# Shaping a minibinder against ribosomal protein S15

Here is our target, the bacterial 30S ribosomal protein S15: MDQNNFDTIIERSLEIRAKYHELEKQHHGSEWTLEEDTLAYLTDAGLVGRDIMSHQKRWLKTGSGDELKHKLGENIWWLIILADRTGIDIKDALDQFLTKTEKIFK

And here is our starting minibinder, 84 residues long: SKWDEYIEDELDDLREVLEFVLEILDKNDPDYKRAEEIIELLGTADPDEKYAVVKKNARFLLRLIAKGFKELAKQLKEEKKEKQ

Here is the predicted structure of the unmutated complex.
């Protein structure tokens, strides 16, 4: 199975979220709501922005450049989750945006 | 536990972004003091209390972060103009 295929990435993303939902049910009696998932997404998006803008001003822990890489992966994961929970096909949504936007530059 | 790791990581990230938003917002913003109180609770409460605080305030936190991002975008546009 191609681990980087978009269909496979969506499948893997949903499977991982399902495992977190089980932990949430076990510990708090219910899955996180859509609003709580959205809050987590905005948090991760904000941290990407802060890391890019404030990188030179932050007190640095010396480390690899993997922090931004990890957050970018998490951002994509959350977008896939939010699309799924709202009944939106994320591939179709992206295709529609790209197709519309490409027409601007014809 | 895996739960403790999961929830503490998510809540630490939330606290970090809230602190970042407060650096952006005007100190006189009507939401500023409430946001400070939530950040303090997230820093000192046990995991179950932290989760309860987030669940109770999720809608407020969503609006607060969105407001902070809009203000940040405004400030970045102003900074770009000043560099010319």

Let's walk across the site, which is mostly helical. At one end, the target presents a cluster of rings: Tyr20, His27, His28 and Trp32. The middle offers Leu39, Leu42, Thr43 and Leu47, bordered by acidic Glu35, Glu36 and Asp44, and farther along come Arg50, Met53 and Trp59. The binder lays its first and third helices across this surface.

Every structure and outcome we discuss is computed, and none is measured. Each trial mutates the binder, starting from the best design so far.

## Trial 1: Leu62 to Glu and Phe69 to Trp

We begin in the third helix, where Leu62 rests against the target's Glu35, Thr38, Leu39 and Leu42, and Phe69 covers its Gly46. The variant is predicted to engage the target less strongly than the starting design, which we keep.

Both new side chains retain those neighbours, but Glu62 brings a negative charge beside the target's Glu35 and its leucines. That is a plausible cost, though we cannot separate it from the tryptophan's effect.

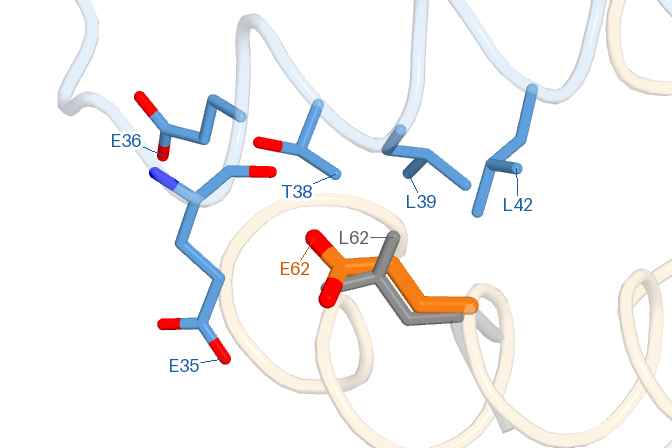
Leu62 to Glu, with the old side chain gray, the new one orange, and target residues including Glu35, Leu39 and Leu42 blue. Each close-up shows one of several predicted models, with close polar atoms joined by dashes; the discussion ignores those that don't recur across predictions.

## Trial 2: Ile65 to Asn and Phe69 to Ser

On the same helix, Ile65 only grazes the target's Leu39, Leu42 and Thr43, while Phe69 lies over its Gly46. Set against the best design so far, this variant has inferior predicted binding.

It cannot be placed reliably on the target, so we have no new contacts to read. Perhaps the two polar replacements remove too much hydrophobic surface.

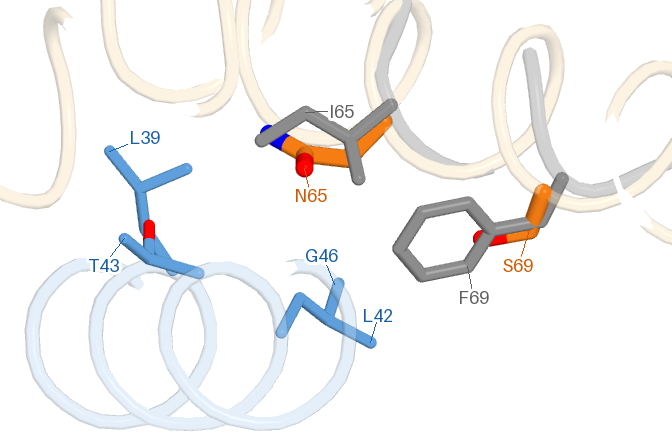
Ile65 to Asn and Phe69 to Ser, with target Leu39, Leu42, Thr43 and Gly46.

## Trial 3: Leu14 to Met and Lys55 to Ile

Leu14, in the first helix, touches the target's Leu39, and Lys55, in the third, forms a salt bridge with its Glu36. If tested, this pair is expected to come out behind the best design so far.

Methionine reaches further, meeting the target's Trp32, Ala40 and Thr43 as well as Leu39. Isoleucine touches Glu36 but cannot pair with its charge, a loss that may outweigh the added packing.

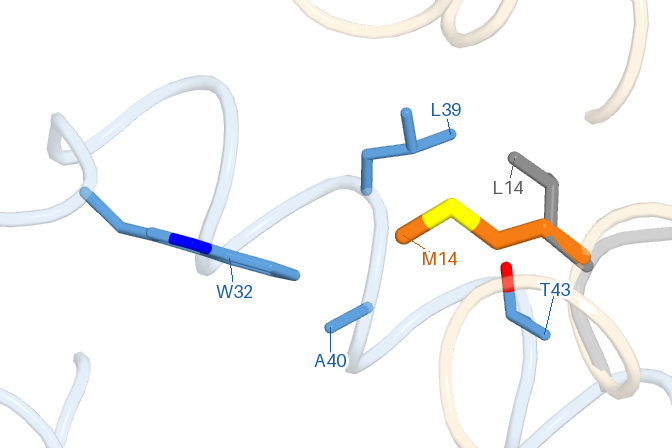
Leu14 to Met, with target Trp32, Leu39, Ala40 and Thr43.

## Trial 4: Leu62 to Tyr

Now Leu62 changes alone, in its seat among the target's Glu35, Thr38, Leu39 and Leu42. According to the prediction, tyrosine probably lowers affinity.

The ring loses Thr38 and keeps the others, while the binder's Leu76 picks up the target's Arg58. Taken with the glutamate variant, this suggests that a compact, nonpolar side chain suits position 62.

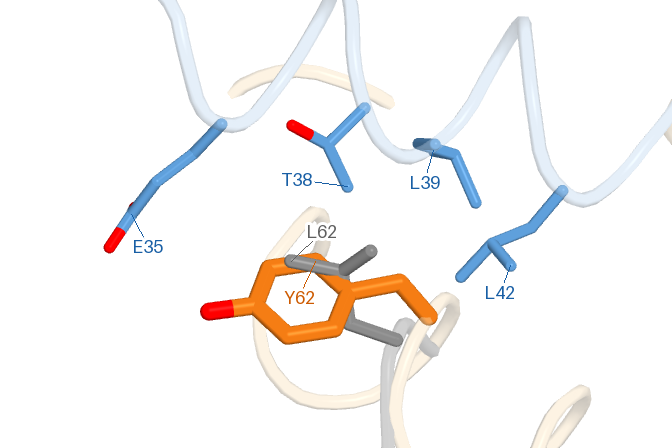
Leu62 to Tyr, with target Glu35, Thr38, Leu39 and Leu42.

## Trial 5: Glu16 to Leu and Val17 to Phe

In the first helix, Glu16 holds the target's Arg50 through a salt bridge, packing and a backbone hydrogen bond. Val17 nestles against the target's Thr43, Gly46 and Leu47. We expect this variant to bind less avidly than the best design so far.

No trustworthy bound arrangement emerges. The lost charge pair, crowding by the new ring, or both could be responsible.

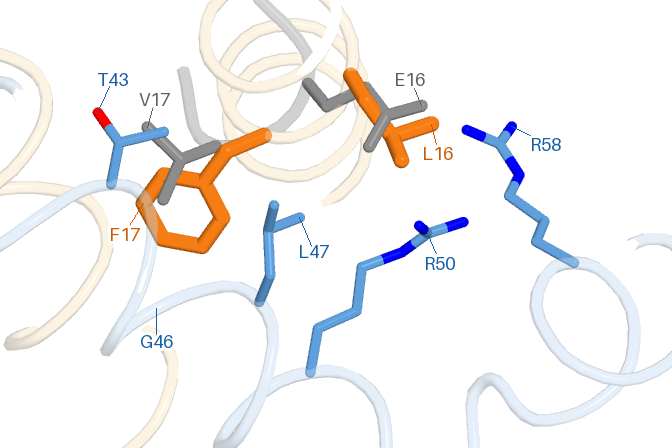
Val17 to Phe and Glu16 to Leu, with target Thr43, Gly46, Leu47 and Arg50.

## Trial 6: Asp13 to Trp and Leu76 to Met

Asp13, in the first helix, has mixed company on the target: it touches Leu47 and bridges to Lys71, but sits near acidic Asp44 and Glu74. Leu76, in the third, contacts the target's Met53. Against the best design so far, the computed verdict is worse.

Tryptophan leans on Leu47 and Lys71 without the salt bridge, and methionine finds no lasting partner. The binder's Glu10 also ends up near the target's Asp44. Any of these could contribute.

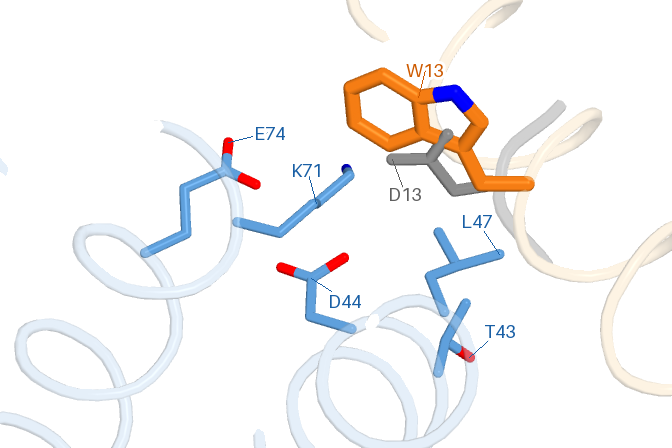
Asp13 to Trp, with target Asp44, Leu47, Lys71 and Glu74.

## Trial 7: Trp3 to Ser

Near the start of the first helix, Trp3 lies against the target's Leu23, Glu24, His27 and His28. The serine variant is predicted to engage the target about as strongly as the best design so far, and is not carried forward.

Serine keeps only Leu23. However, the binder's Asp4 gains a hydrogen bond to the target's His27, and the binder's Ile7 meets His28. These may compensate, even with the binder's Glu10 near the target's Asp44.

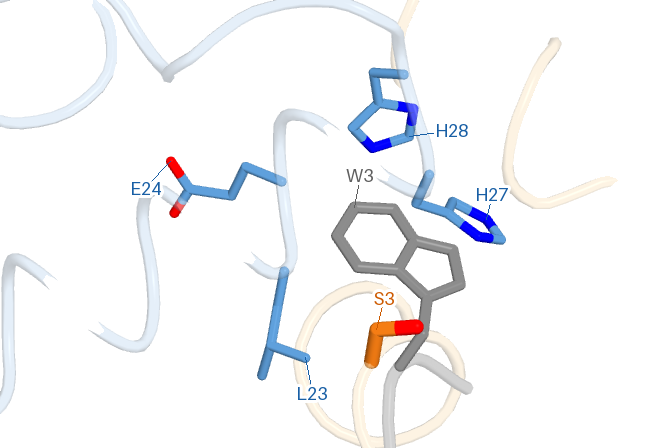
Trp3 to Ser, with target Leu23, Glu24, His27 and His28.

## Trial 8: Asp13 to Trp

Here Asp13, the partner of the target's Lys71 and Leu47, changes by itself. Compared with the best design so far, its modelled binding is inferior.

This time the binder's placement is too uncertain to interpret. Still, the tryptophan alone is enough to set the design back, possibly through its bulk or the missing salt bridge.

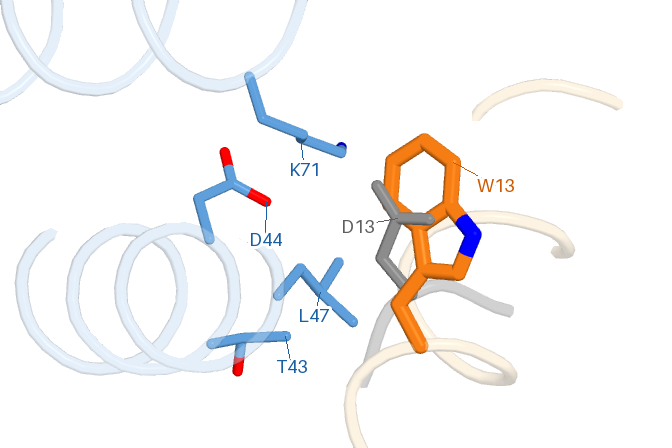
Asp13 to Trp, with target Thr43, Asp44, Leu47 and Lys71.

## Trial 9: Glu16 to Tyr and Lys55 to Ser

Both old residues form salt bridges, Glu16 with the target's Arg50 and Lys55 with its Glu36. In a test, the prediction says, this variant should trail the best design so far.

Tyrosine lies against the target's Leu47 and Arg50, and serine hydrogen-bonds to Glu36, as does the binder's Tyr51. Elsewhere, the binder's Val17 and Leu72 let go of the target's Gly46 and Met53. Neutral contacts may be poor substitutes for these charge pairs.

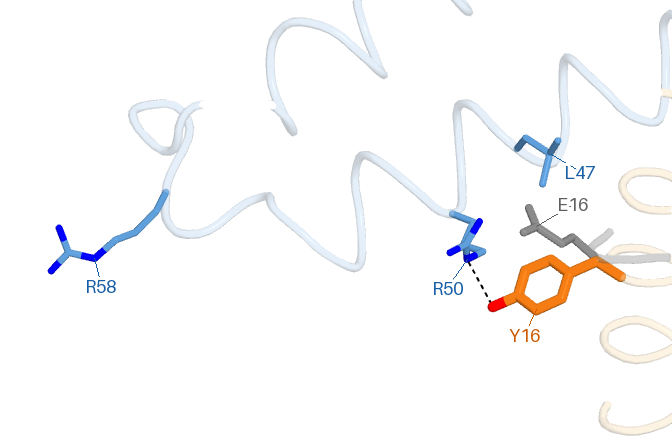
Glu16 to Tyr, with target Leu47, Arg50 and Arg58.

## Trial 10: Lys2 to Tyr

Lys2, at the tip of the first helix, has no consistent contact with the target. By the prediction, tyrosine probably boosts affinity, and this becomes the best design so far.

The new ring settles against the target's Tyr20 and Leu23 and hydrogen-bonds to Tyr20. Although the binder's Tyr6 loses hold of the target's Glu24, the likely gain comes from giving an idle position both nonpolar and polar contacts.

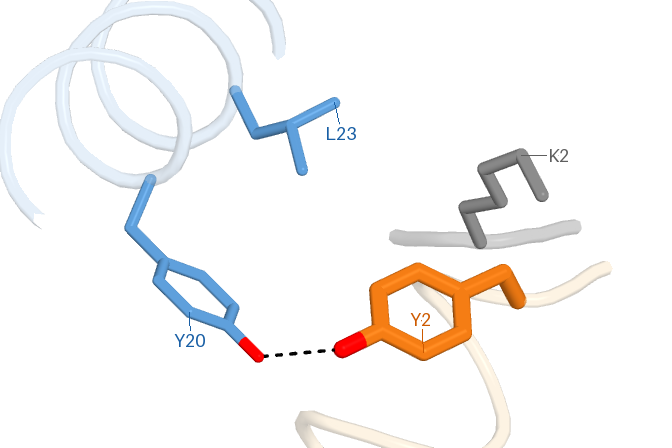
Lys2 to Tyr, with target Tyr20 and Leu23.

## Trial 11: Phe20 to Leu and Leu76 to Asp

With Tyr2 in place, Phe20 in the first helix rests on the target's Met53 and Trp59, while Leu76 just brushes its Arg58. The variant is expected to bind far less avidly than the best design so far.

Leucine makes only a glancing contact with the target's Arg50, aspartate holds nothing steadily, and the binder's Glu16 now lies near the target's acidic Glu67. Losing the ring's packing is a likely cause, but neither mutation is tried alone.

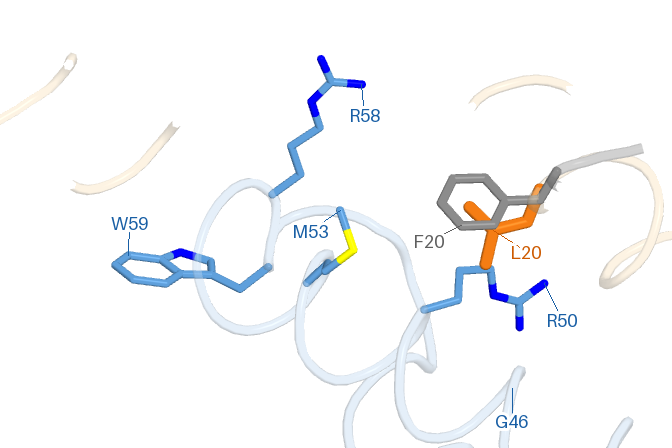
Phe20 to Leu, with target Arg50, Met53 and Trp59.

## Trial 12: Trp3 to Tyr and Tyr6 to Trp

Two rings in the first helix trade places. Trp3 touches the target's Leu23, Glu24, His27 and His28, and Tyr6 touches its Tyr20. The computed comparison with the best design so far comes out better, and we carry both mutations forward.

Tyr3 keeps the old neighbours and adds hydrogen bonds to the target's His28 and Trp32, while Trp6 spans its Tyr20 and Trp32. A well-placed hydroxyl and a broader ring could both help, so the credit goes to the pair.

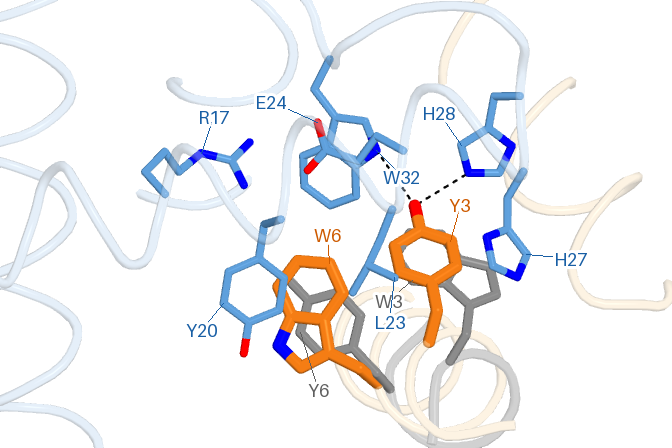
Trp3 to Tyr and Tyr6 to Trp, with target Tyr20, Leu23, His28 and Trp32.

## Trial 13: Val17 to Leu

Val17 now sits against the target's Thr43 and Leu47. The leucine variant is modelled as engaging the target about as strongly as the best design so far, so valine stays.

Leucine keeps Thr43 and trades Leu47 for Gly46, while the binder's Phe20 gains the target's Arg50. It looks like an even exchange of packing.

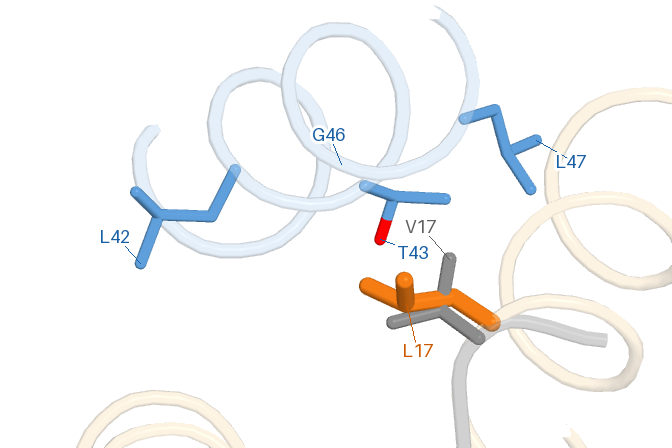
Val17 to Leu, with target Leu42, Thr43, Gly46 and Leu47.

## Trial 14: Glu16 to Lys and Lys55 to Gln

We return to the salt bridges with the target's Arg50 and Glu36. Beside the best design so far, this variant shows inferior predicted binding.

Lys16 puts a positive charge next to Arg50, and Gln55 hardly reaches Glu36. One attraction turns into repulsion and the other fades, which probably explains the result.

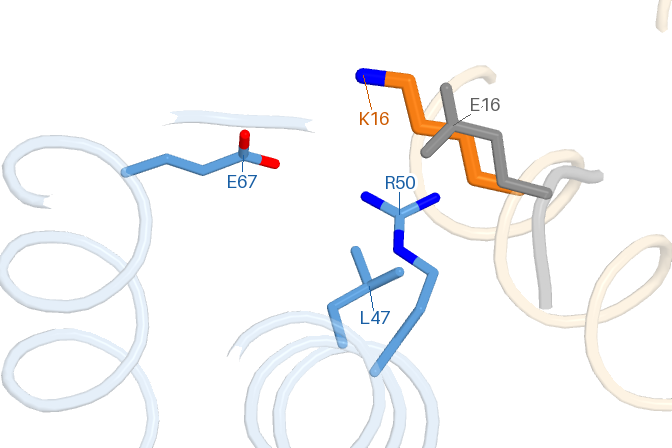
Glu16 to Lys, with target Leu47, Arg50 and Glu67.

## Trial 15: Trp6 to Phe and Val17 to Ile

Trp6 contacts the target's Tyr20 and Trp32, and Val17 its Thr43 and Leu47. If tested, the pair is expected to fall behind the best design so far.

All those contacts survive, and isoleucine adds the target's Gly46. The contacts do not explain this result.

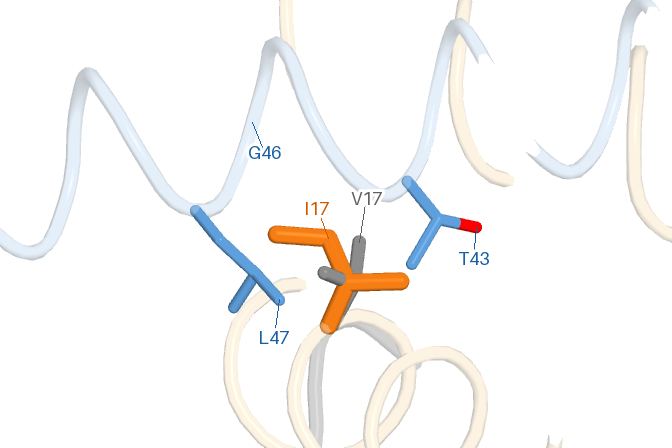
Val17 to Ile, with target Thr43, Gly46 and Leu47.

## Trial 16: Glu16 to Gln and Tyr51 to Asn

Glu16 pairs with the target's Arg50. Tyr51, in the third helix, lies against the target's His28, Trp32 and Glu36, hydrogen-bonding to the last. As modelled, these mutations probably lower affinity.

Glutamine offers Arg50 a hydrogen bond in place of the salt bridge. Asparagine touches His28 and hydrogen-bonds to Trp32 but loses Glu36, and the binder's Tyr2 and Tyr3 each give up some contact. Lost charge and lost aromatic surface may both matter.

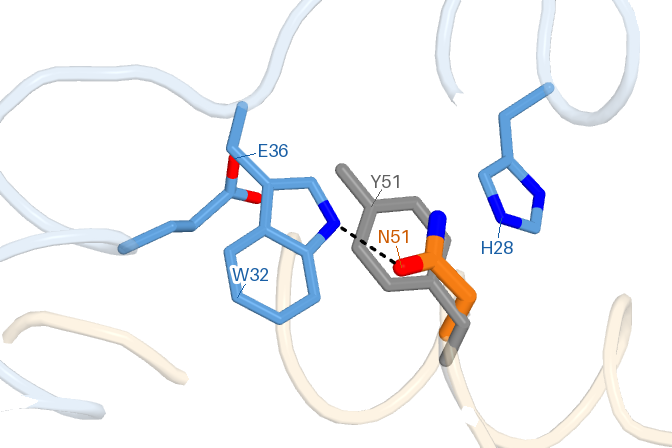
Tyr51 to Asn, with target His28, Trp32 and Glu36.

## Trial 17: Val54 to Tyr and Ala58 to Val

In the third helix, Val54 skims the target's Leu39, and Ala58 skims its Glu36 and Leu39. The variant is predicted to bind more avidly than the best design so far, and we keep both mutations.

Tyr54 fits against the target's Trp32, Glu36 and Leu39 and hydrogen-bonds to the backbone of Glu36 and Ala40. Val58 meets the target's Glu35, Glu36 and Leu39. The larger side chains seem to fill unused space, though we cannot say how much each contributes.

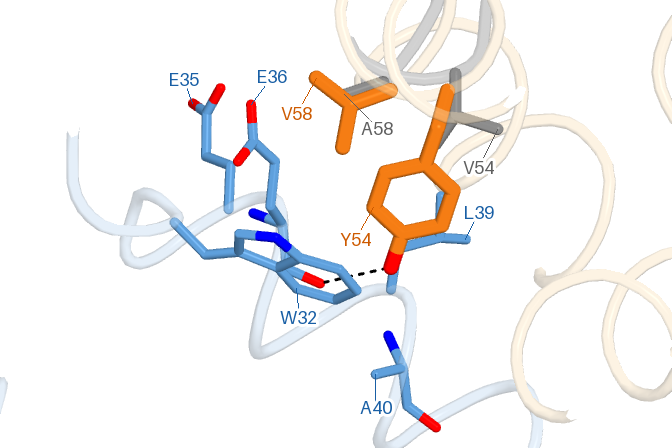
Val54 to Tyr and Ala58 to Val, with target Trp32, Glu35, Glu36, Leu39 and Ala40.

## What this target wants from a binder

The best design overall combines Lys2 to Tyr, Trp3 to Tyr, Tyr6 to Trp, Val54 to Tyr and Ala58 to Val. It is predicted to be far better than the start, although confidence in its modelled interface is only moderate.

Here is its sequence: SYYDEWIEDELDDLREVLEFVLEILDKNDPDYKRAEEIIELLGTADPDEKYAVYKKNVRFLLRLIAKGFKELAKQLKEEKKEKQ

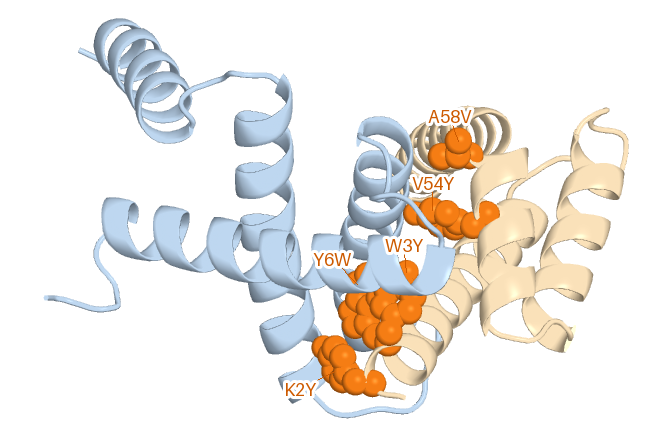
The whole final complex, with the target pale blue, the binder pale orange, and side chains that differ from the start as orange spheres.

So what do the predictions favor? Around the target's Tyr20, His28 and Trp32, they favor aromatic side chains, often with a hydroxyl for hydrogen bonding: tyrosines at binder positions 2, 3, 51 and 54, and tryptophan at 6. Only Tyr2 shows its benefit in isolation, and position 3 tolerates serine in the starting design.

Over the target's central leucines, they favor modest nonpolar residues: the binder's Leu14, Val58, Leu62 and Ile65, with valine or leucine at 17. Farther along, they favor keeping the binder's Phe69 over the target's Gly46, and Phe20 against the target's Met53 and Trp59. Around the edges, they favor opposite charges, with the binder's Asp13 and Glu16 facing the target's Lys71 and Arg50.

The predictions argue against tryptophan at binder position 13 and tyrosine at 62. With less certainty, because the mutations come in pairs, they also argue against an acid at 62, small polar residues at 51, 65 and 69, replacing Glu16 or Lys55, and shrinking Phe20.